# A minibinder against a Thorsellia stress responsive A/B barrel domain

An arginine, set in a short loop between a helix and a strand, marked this site on the stress responsive A/B barrel domain from Thorsellia. A helical minibinder of 76 residues was modelled against it. All structures and binding outcomes here were computed, and none was measured.

Target sequence: MIRHIVLFRLHEFADGFDKNTNIERVKAALLACKSLPGIEKFEVITAKDGLEATMDVLLDTVFTDKSALDAYQVAPIHQEAVELIGKVRSARECFDYEI

Starting binder sequence: MSELLRIVFDLVAKQDLKKILEKLEEYGEKIVRENIEYLKNNPDDNALYVIRLYEILKSGGSYEAMEELARRHNEI

Predicted starting complex, target first:
Amino acid sequence: MIRHIVLFRLHEFADGFDKNTNIERVKAALLACKSLPGIEKFEVITAKDGLEATMDVLLDTVFTDKSALDAYQVAPIHQEAVELIGKVRSARECFDYEI
Amino acid sequence: MSELLRIVFDLVAKQDLKKILEKLEEYGEKIVRENIEYLKNNPDDNALYVIRLYEILKSGGSYEAMEELARRHNEI
Repeated sequence: MIRHIVLFRLHEFADGFDKNTNIERVKAALLACKSLPGIEKFEVITAKDGLEATMDVLLDTVFTDKSALDAYQVAPIHQEAVELIGKVRSARECFDYEI
Repeated sequence: MSELLRIVFDLVAKQDLKKILEKLEEYGEKIVRENIEYLKNNPDDNALYVIRLYEILKSGGSYEAMEELARRHNEI
């Protein structure tokens, strides 16, 4: 299986909304992808008060194999999420590994 | 942020690599200069991506290298 971890930082203001609103928009767009095939885990996590986070959104996913991950990356609903996130993100980090 | 830079960022969000490269071929030095100035006060991975695309294009790098950079930039 492939674990796919992605972190985003968002601008304080982008696409007409503040960061807190854009965090909810990003969460919704990511969660819309949860129904795609070959996904074993799909979690969207945001910072909690009192805990340090230098990034705003954590996507923590597990795919059955590399083929499922590749299919996810090109799915139409994923491309919609990419467009929204691209308007509001200021940083992206990724870490994939086999489990 | 300049109108040209906004146009490029819209193309980045739409994942339109061919149009991004058209803008870089025509206005690349101006676009990169404006992105560097923007980055001084606004950390932005889209701006870094555009700069890196231009570096590959300017060095005569392959379209496949720029497609791979775009693929990695657009992964979520």

That arginine, the target's Arg89, formed a salt bridge with binder Asp45 and hydrogen-bonded to binder His73. At the binder's C terminus, Ile76 nestled among target residues including Phe8, His78, Val82 and Ile85. Each round mutated the incumbent, the best binder so far, and was judged against it.

## The tail and the start of helix 3

Round 1 tested Glu75Val, which was predicted to be beneficial. In the binder's tail, the glutamate had rested against target Gln73 and formed a salt bridge with target Arg92. Valine gave up both but kept the backbone hydrogen bond to Arg92, and binder His73 gained one to the same residue. The salt bridge appeared dispensable, perhaps because exposed charge pairs compete with water. Val75 was carried forward.

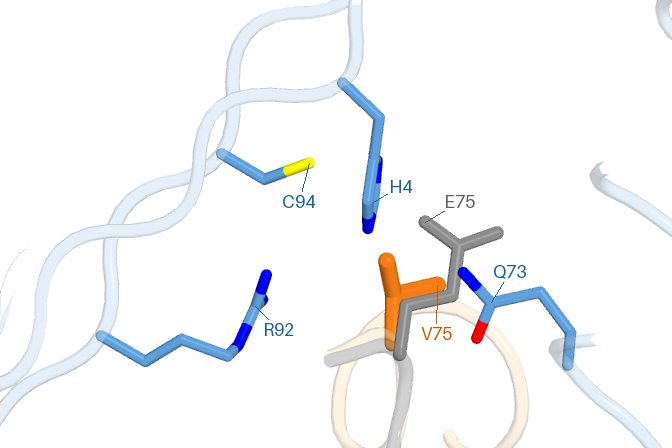
Glu75Val with target His4, Gln73, Arg92 and Cys94, showing the old side chain in gray, the new one in orange and target residues in blue. Each close-up shows one of several predicted models, with close polar atoms joined by dashes; only those that persist from model to model count as bonds in the text.

In round 2, Pro43His underperformed in silico. The proline, in the loop before helix 3, had only grazed target His11 and Ser90. Histidine also brushed target Arg9 but made no firm contact, so it may have sacrificed proline's rigidity for little return. Pro43 stayed.

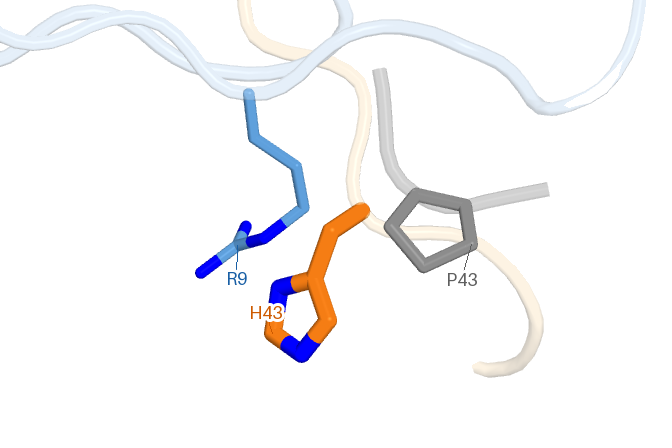
Pro43His beside target Arg9.

Round 3 combined Asn46Leu with Arg72His, for a large predicted loss. Asn46, in helix 3, had hydrogen-bonded to the backbone of target Gly86, while Arg72, in helix 4, had used its own backbone to bond to target Arg92. The variant could not be placed reliably on the target. This round alone could not apportion the blame, and neither mutation was kept.

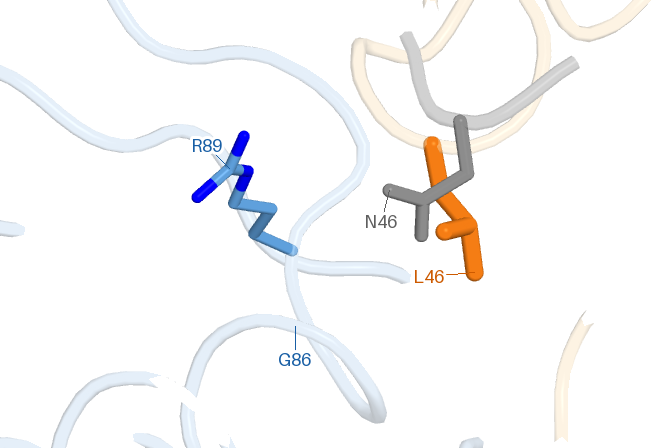
Asn46Leu near target Gly86 and Arg89, with the variant superimposed on the earlier design's pose.

Round 4 paired Asp44Leu with Val75Asp and was far inferior by the score. Binder Asp44, a loop residue, had packed against and hydrogen-bonded to target His11, and Val75 had made its backbone bond to target Arg92. No dependable binding mode emerged. Removing the carboxylate at 44, adding one at 75, or both could have been responsible, and the pair was dropped.

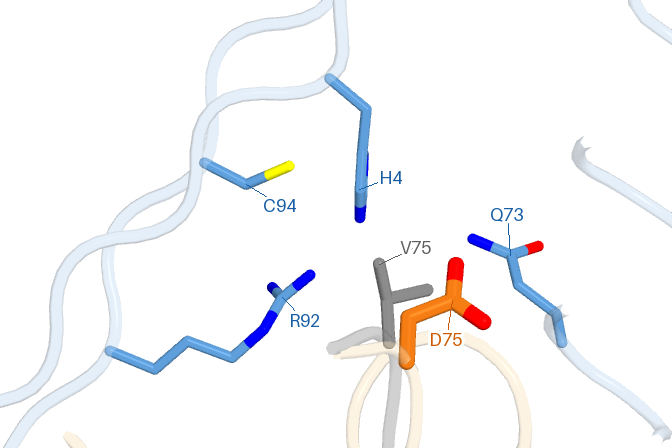
Val75Asp with target His4, Gln73, Arg92 and Cys94.

Asn74Leu, in round 5, was predicted to diminish binding sharply. The asparagine, at the end of helix 4, had leaned on target Val82, seemingly a suitable neighbor for leucine, yet the modelled pose became uncertain. The contacts did not explain this, although asparagine often helps terminate a helix and may have shaped the tail. Asn74 remained.

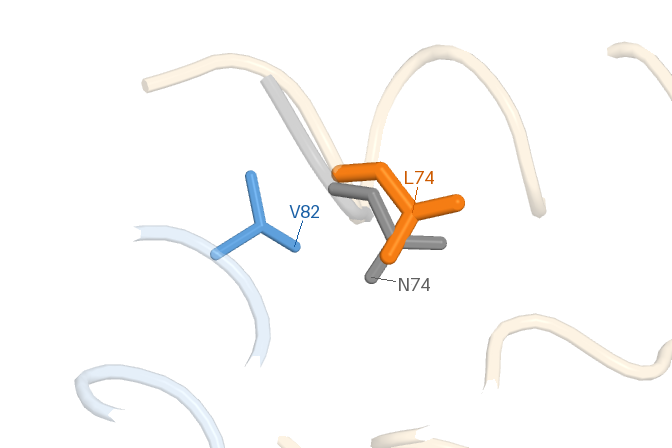
Asn74Leu next to target Val82.

## The target's helix and strand surfaces

Round 6 introduced Ala13Ile and Val75Tyr, which together outperformed the incumbent in silico. In helix 1, alanine had touched only target Lys87, whereas isoleucine also covered Glu83 and Gly86. Tyrosine kept the backbone bond to target Arg92, spread across His4, Gln73, Cys94 and Asp96, and hydrogen-bonded to Asp96.

Nearby, binder Ile76 gained packing on target Ile85 but lost a backbone bond to target Tyr72. Binder Gln15 came away from target Val82, and binder His73 lost its bond to Arg92. Broader coverage plausibly outweighed these losses, though the credit could not be divided. Both mutations were carried forward.

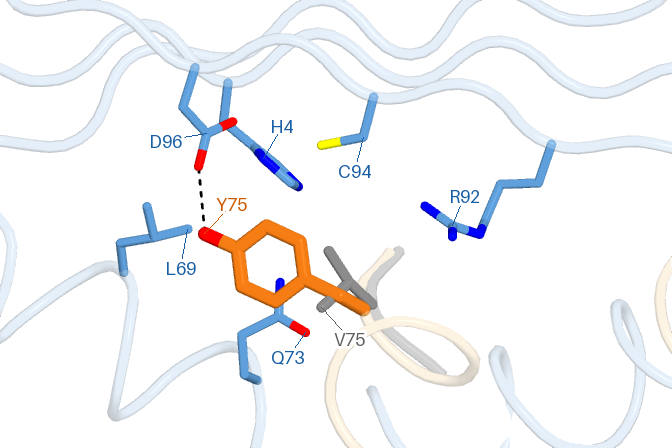
Val75Tyr among target His4, Leu69, Gln73, Arg92, Cys94 and Asp96.

In round 7, Asp45Ser was predicted to be strongly deleterious. From the start of helix 3, the aspartate had packed against target Arg89, Ser90 and Ala91 and paired its charge with Arg89. Serine retained the backbone-to-backbone bond with Ser90 and could hydrogen-bond to Arg89, but the salt bridge and packing disappeared. A small neutral hydroxyl was apparently a poor substitute for the carboxylate, and Asp45 stayed.

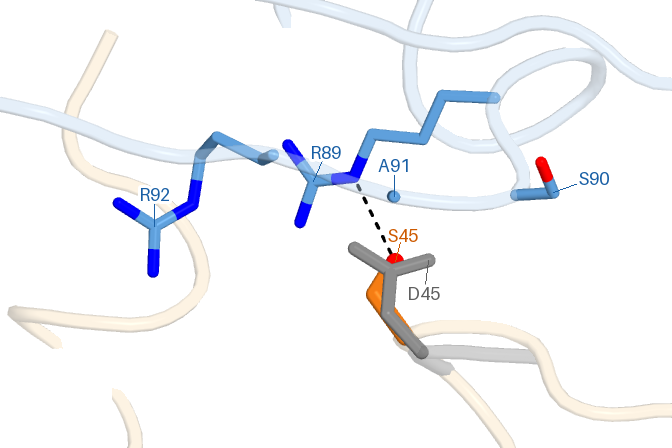
Asp45Ser facing target Arg89, Ser90, Ala91 and Arg92.

Round 8 tried Ile13Arg, a predicted loss. Arginine still lay against target Gly86 and Lys87, but lost isoleucine's contact with Glu83 and formed no salt bridge to it. A compact hydrophobic group probably suited this helix surface better than a flexible positive charge beside a lysine. Ile13 was retained.

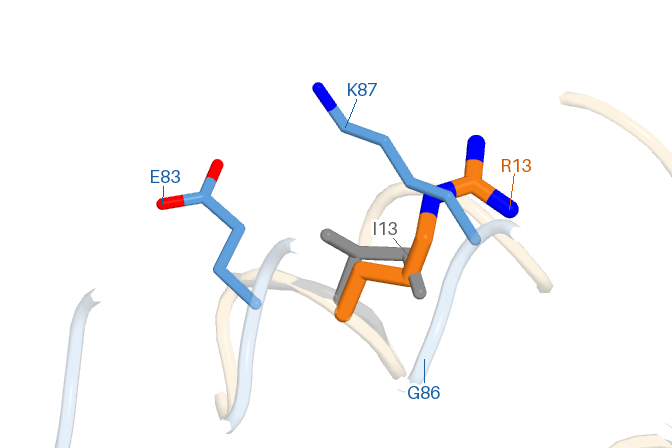
Ile13Arg against target Glu83, Gly86 and Lys87.

Phe9Trp and Tyr75His, made together in round 9, were inferior by the score. In helix 1, tryptophan reached target Lys87, where phenylalanine had made no lasting contact. Histidine at 75 kept target Gln73 and the backbone bond to Arg92, but no longer reached His4, Cys94 or Asp96. Binder Ile76 regained its bond to target Tyr72 and traded packing on Ile85 for Ala81. The reduced coverage at 75 was a plausible cause, but the tryptophan could not be excluded. Neither was adopted.

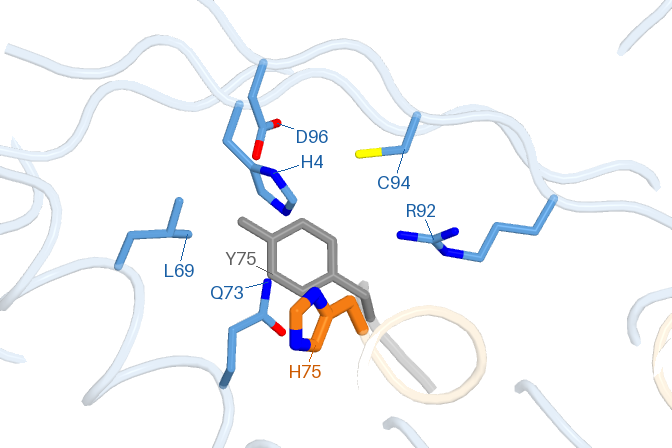
Tyr75His with target His4, Leu69, Gln73, Arg92, Cys94 and Asp96.

## Around the target's Gly86 and Ser90

Round 10 tested Asn46His, which was predicted to be neutral. Histidine preserved the hydrogen bond to the backbone of target Gly86 and added packing there, while binder Ile76 picked up contact with target Arg92. Either polar side chain seemed able to serve, and the incumbent kept Asn46.

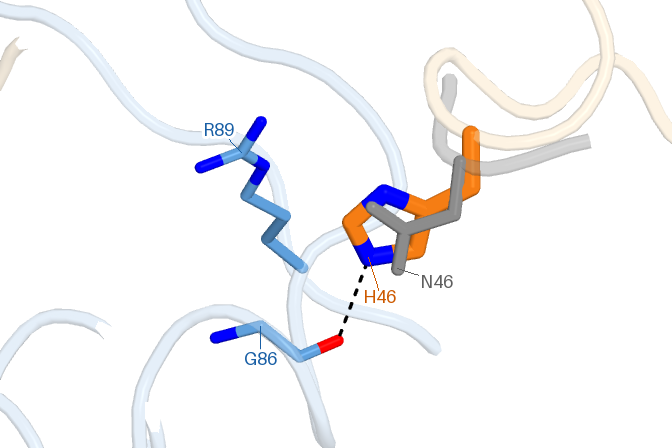
Asn46His beside target Gly86 and Arg89.

In round 11, Asn46Leu on its own gave a large predicted loss. Leucine's side chain cannot make the hydrogen bond to target Gly86, and the variant found no credible pose. Together with the tolerated histidine, this suggested that position 46 needed a hydrogen-bonding group. It also meant that the leucine could have sufficed for the round 3 result, leaving the effect of Arg72His unknown. Asn46 again stayed.

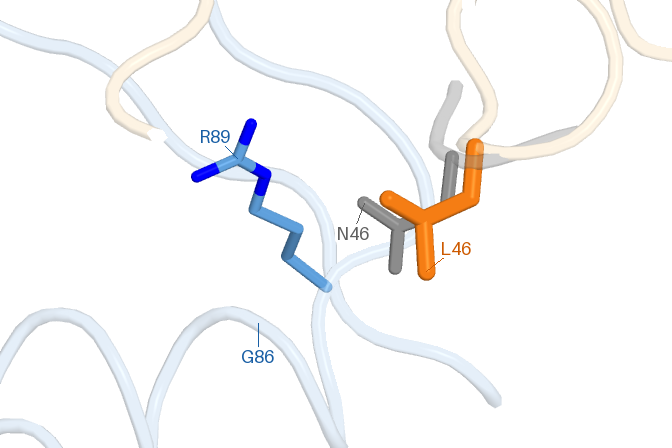
Asn46Leu near target Gly86 and Arg89, with the variant overlaid on the earlier design's pose.

Pro43Glu, in round 12, was predicted to boost binding. Where proline had just skimmed target Ser90, glutamate packed against Arg9 and Ser90, forming a salt bridge with the former and a hydrogen bond with the latter. Binder Asp44 lost its hydrogen bond to target His11, apparently an affordable cost. Charge complementarity with Arg9 would explain why glutamate helped where histidine had not. Glu43 joined the incumbent.

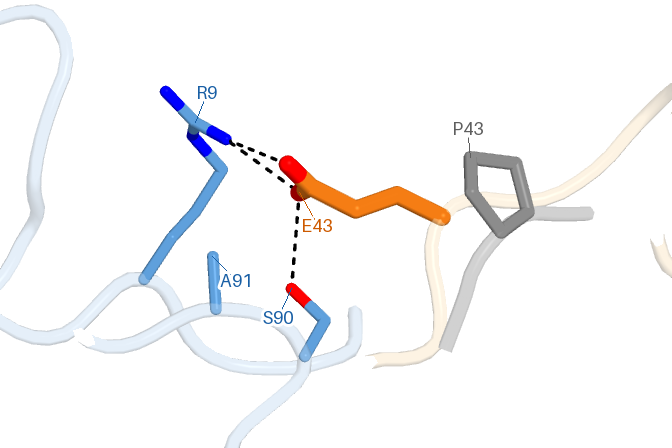
Pro43Glu with target Arg9, Ser90 and Ala91.

Round 13 revisited Asp45Ser, which underperformed heavily in silico. As before, serine hydrogen-bonded to target Arg89 and kept the backbone bond with Ser90, but forfeited the salt bridge and the packing along Arg89, Ser90 and Ala91. The new acid at binder position 43 evidently could not compensate, so Asp45 was kept.

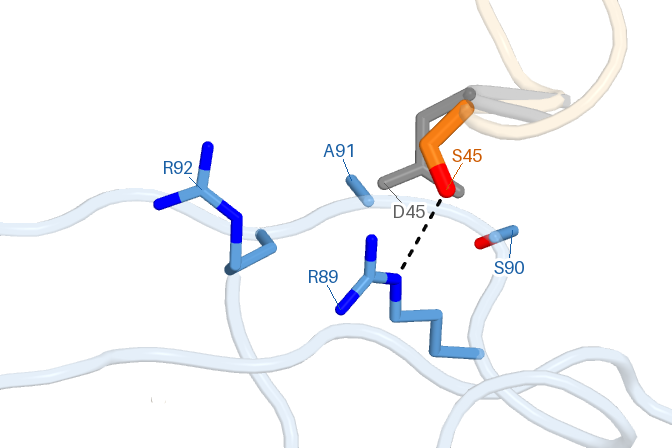
Asp45Ser beside target Arg89, Ser90, Ala91 and Arg92.

## The tail and the supporting helices

In round 14, Tyr75Leu was predicted to be strongly deleterious. Leucine touched only target Gln73, losing the packing on His4, Cys94 and Asp96 and the hydrogen bonds to Asp96 and Arg92. Binder His73 recovered its backbone bond to Arg92, but that was not enough. This single mutation supported a real role for tyrosine's ring and hydroxyl, beyond hydrophobicity alone. Tyr75 remained.

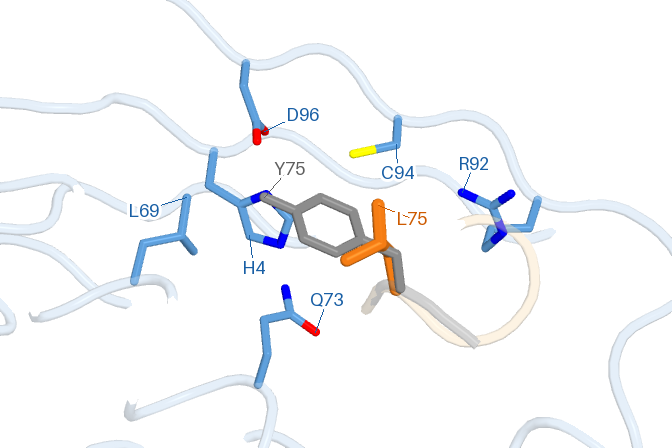
Tyr75Leu among target His4, Leu69, Gln73, Arg92, Cys94 and Asp96.

Round 15 made Leu57Lys, which was superior by the score. Neither side chain at this helix 3 position had a persistent contact with the target, so the interface offered no explanation. Lysine may have suited the binder's own surface better. It was carried forward.

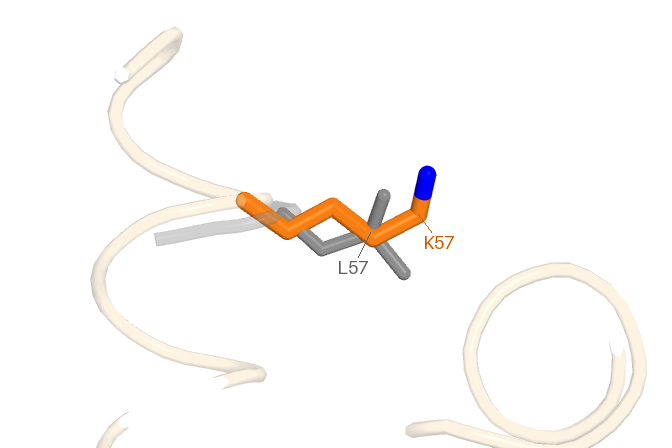
Leu57Lys, with no target residue close enough to draw.

Tyr38Arg, in round 16, was far inferior by the score. The tyrosine, in helix 2, had lightly touched target His11, and arginine made no stable contact with the target. Binder Glu43 also lost its packing on target Arg9 and its hydrogen bond to Ser90. Tyr38 may therefore have supported the neighboring loop, and it was left in place.

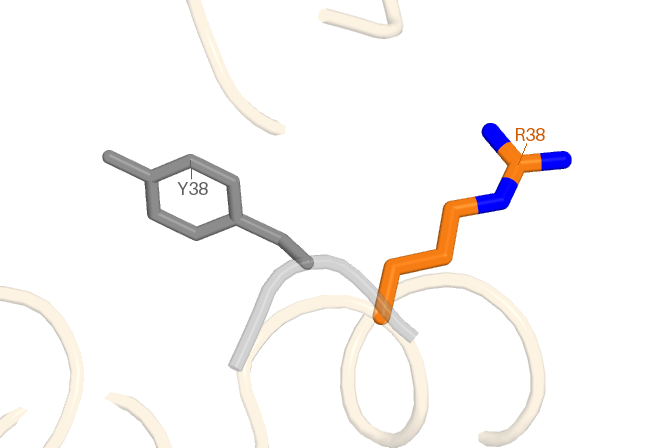
Tyr38Arg, with the old binder superimposed on the new pose and no target residue close enough to draw.

## The whole interface

The best design came from round 15 and carried Ala13Ile, Pro43Glu, Leu57Lys and Glu75Tyr. It far outperformed the starting binder in silico, and its interface was predicted with confidence.

Final binder sequence: MSELLRIVFDLVIKQDLKKILEKLEEYGEKIVRENIEYLKNNEDDNALYVIRLYEIKKSGGSYEAMEELARRHNYI

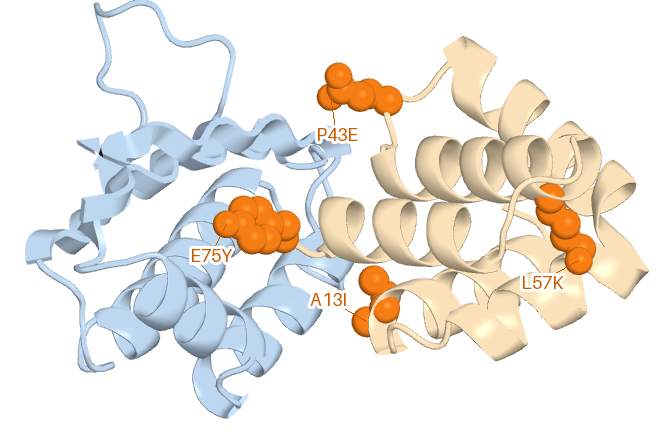
The final complex, with the target in pale blue, the binder in pale orange and side chains that differ from the start as orange spheres.

The predictions favored acidic binder residues facing two target arginines: Asp45 at Arg89 and Glu43 at Arg9. They also favored a hydrogen-bonding side chain at 46, asparagine or histidine, for the backbone of target Gly86. Isoleucine at 13 suited the target helix around Glu83, Gly86 and Lys87, while tyrosine at 75 covered the target strands and reached Asp96. Binder Gln15, His73 and Ile76 held contacts with target Gln79, Arg89 and the Phe8 patch respectively, but were never varied.

The predictions disfavored serine at 45, histidine at 43, arginine at 13 or 38, and leucine at 46, 74 or 75. Overall, they favored matching charge at target Arg9 and Arg89, satisfying the target's backbone at Gly86, and preserving binder Tyr38 and Asn74, which seemed to matter more than their modest contacts suggested.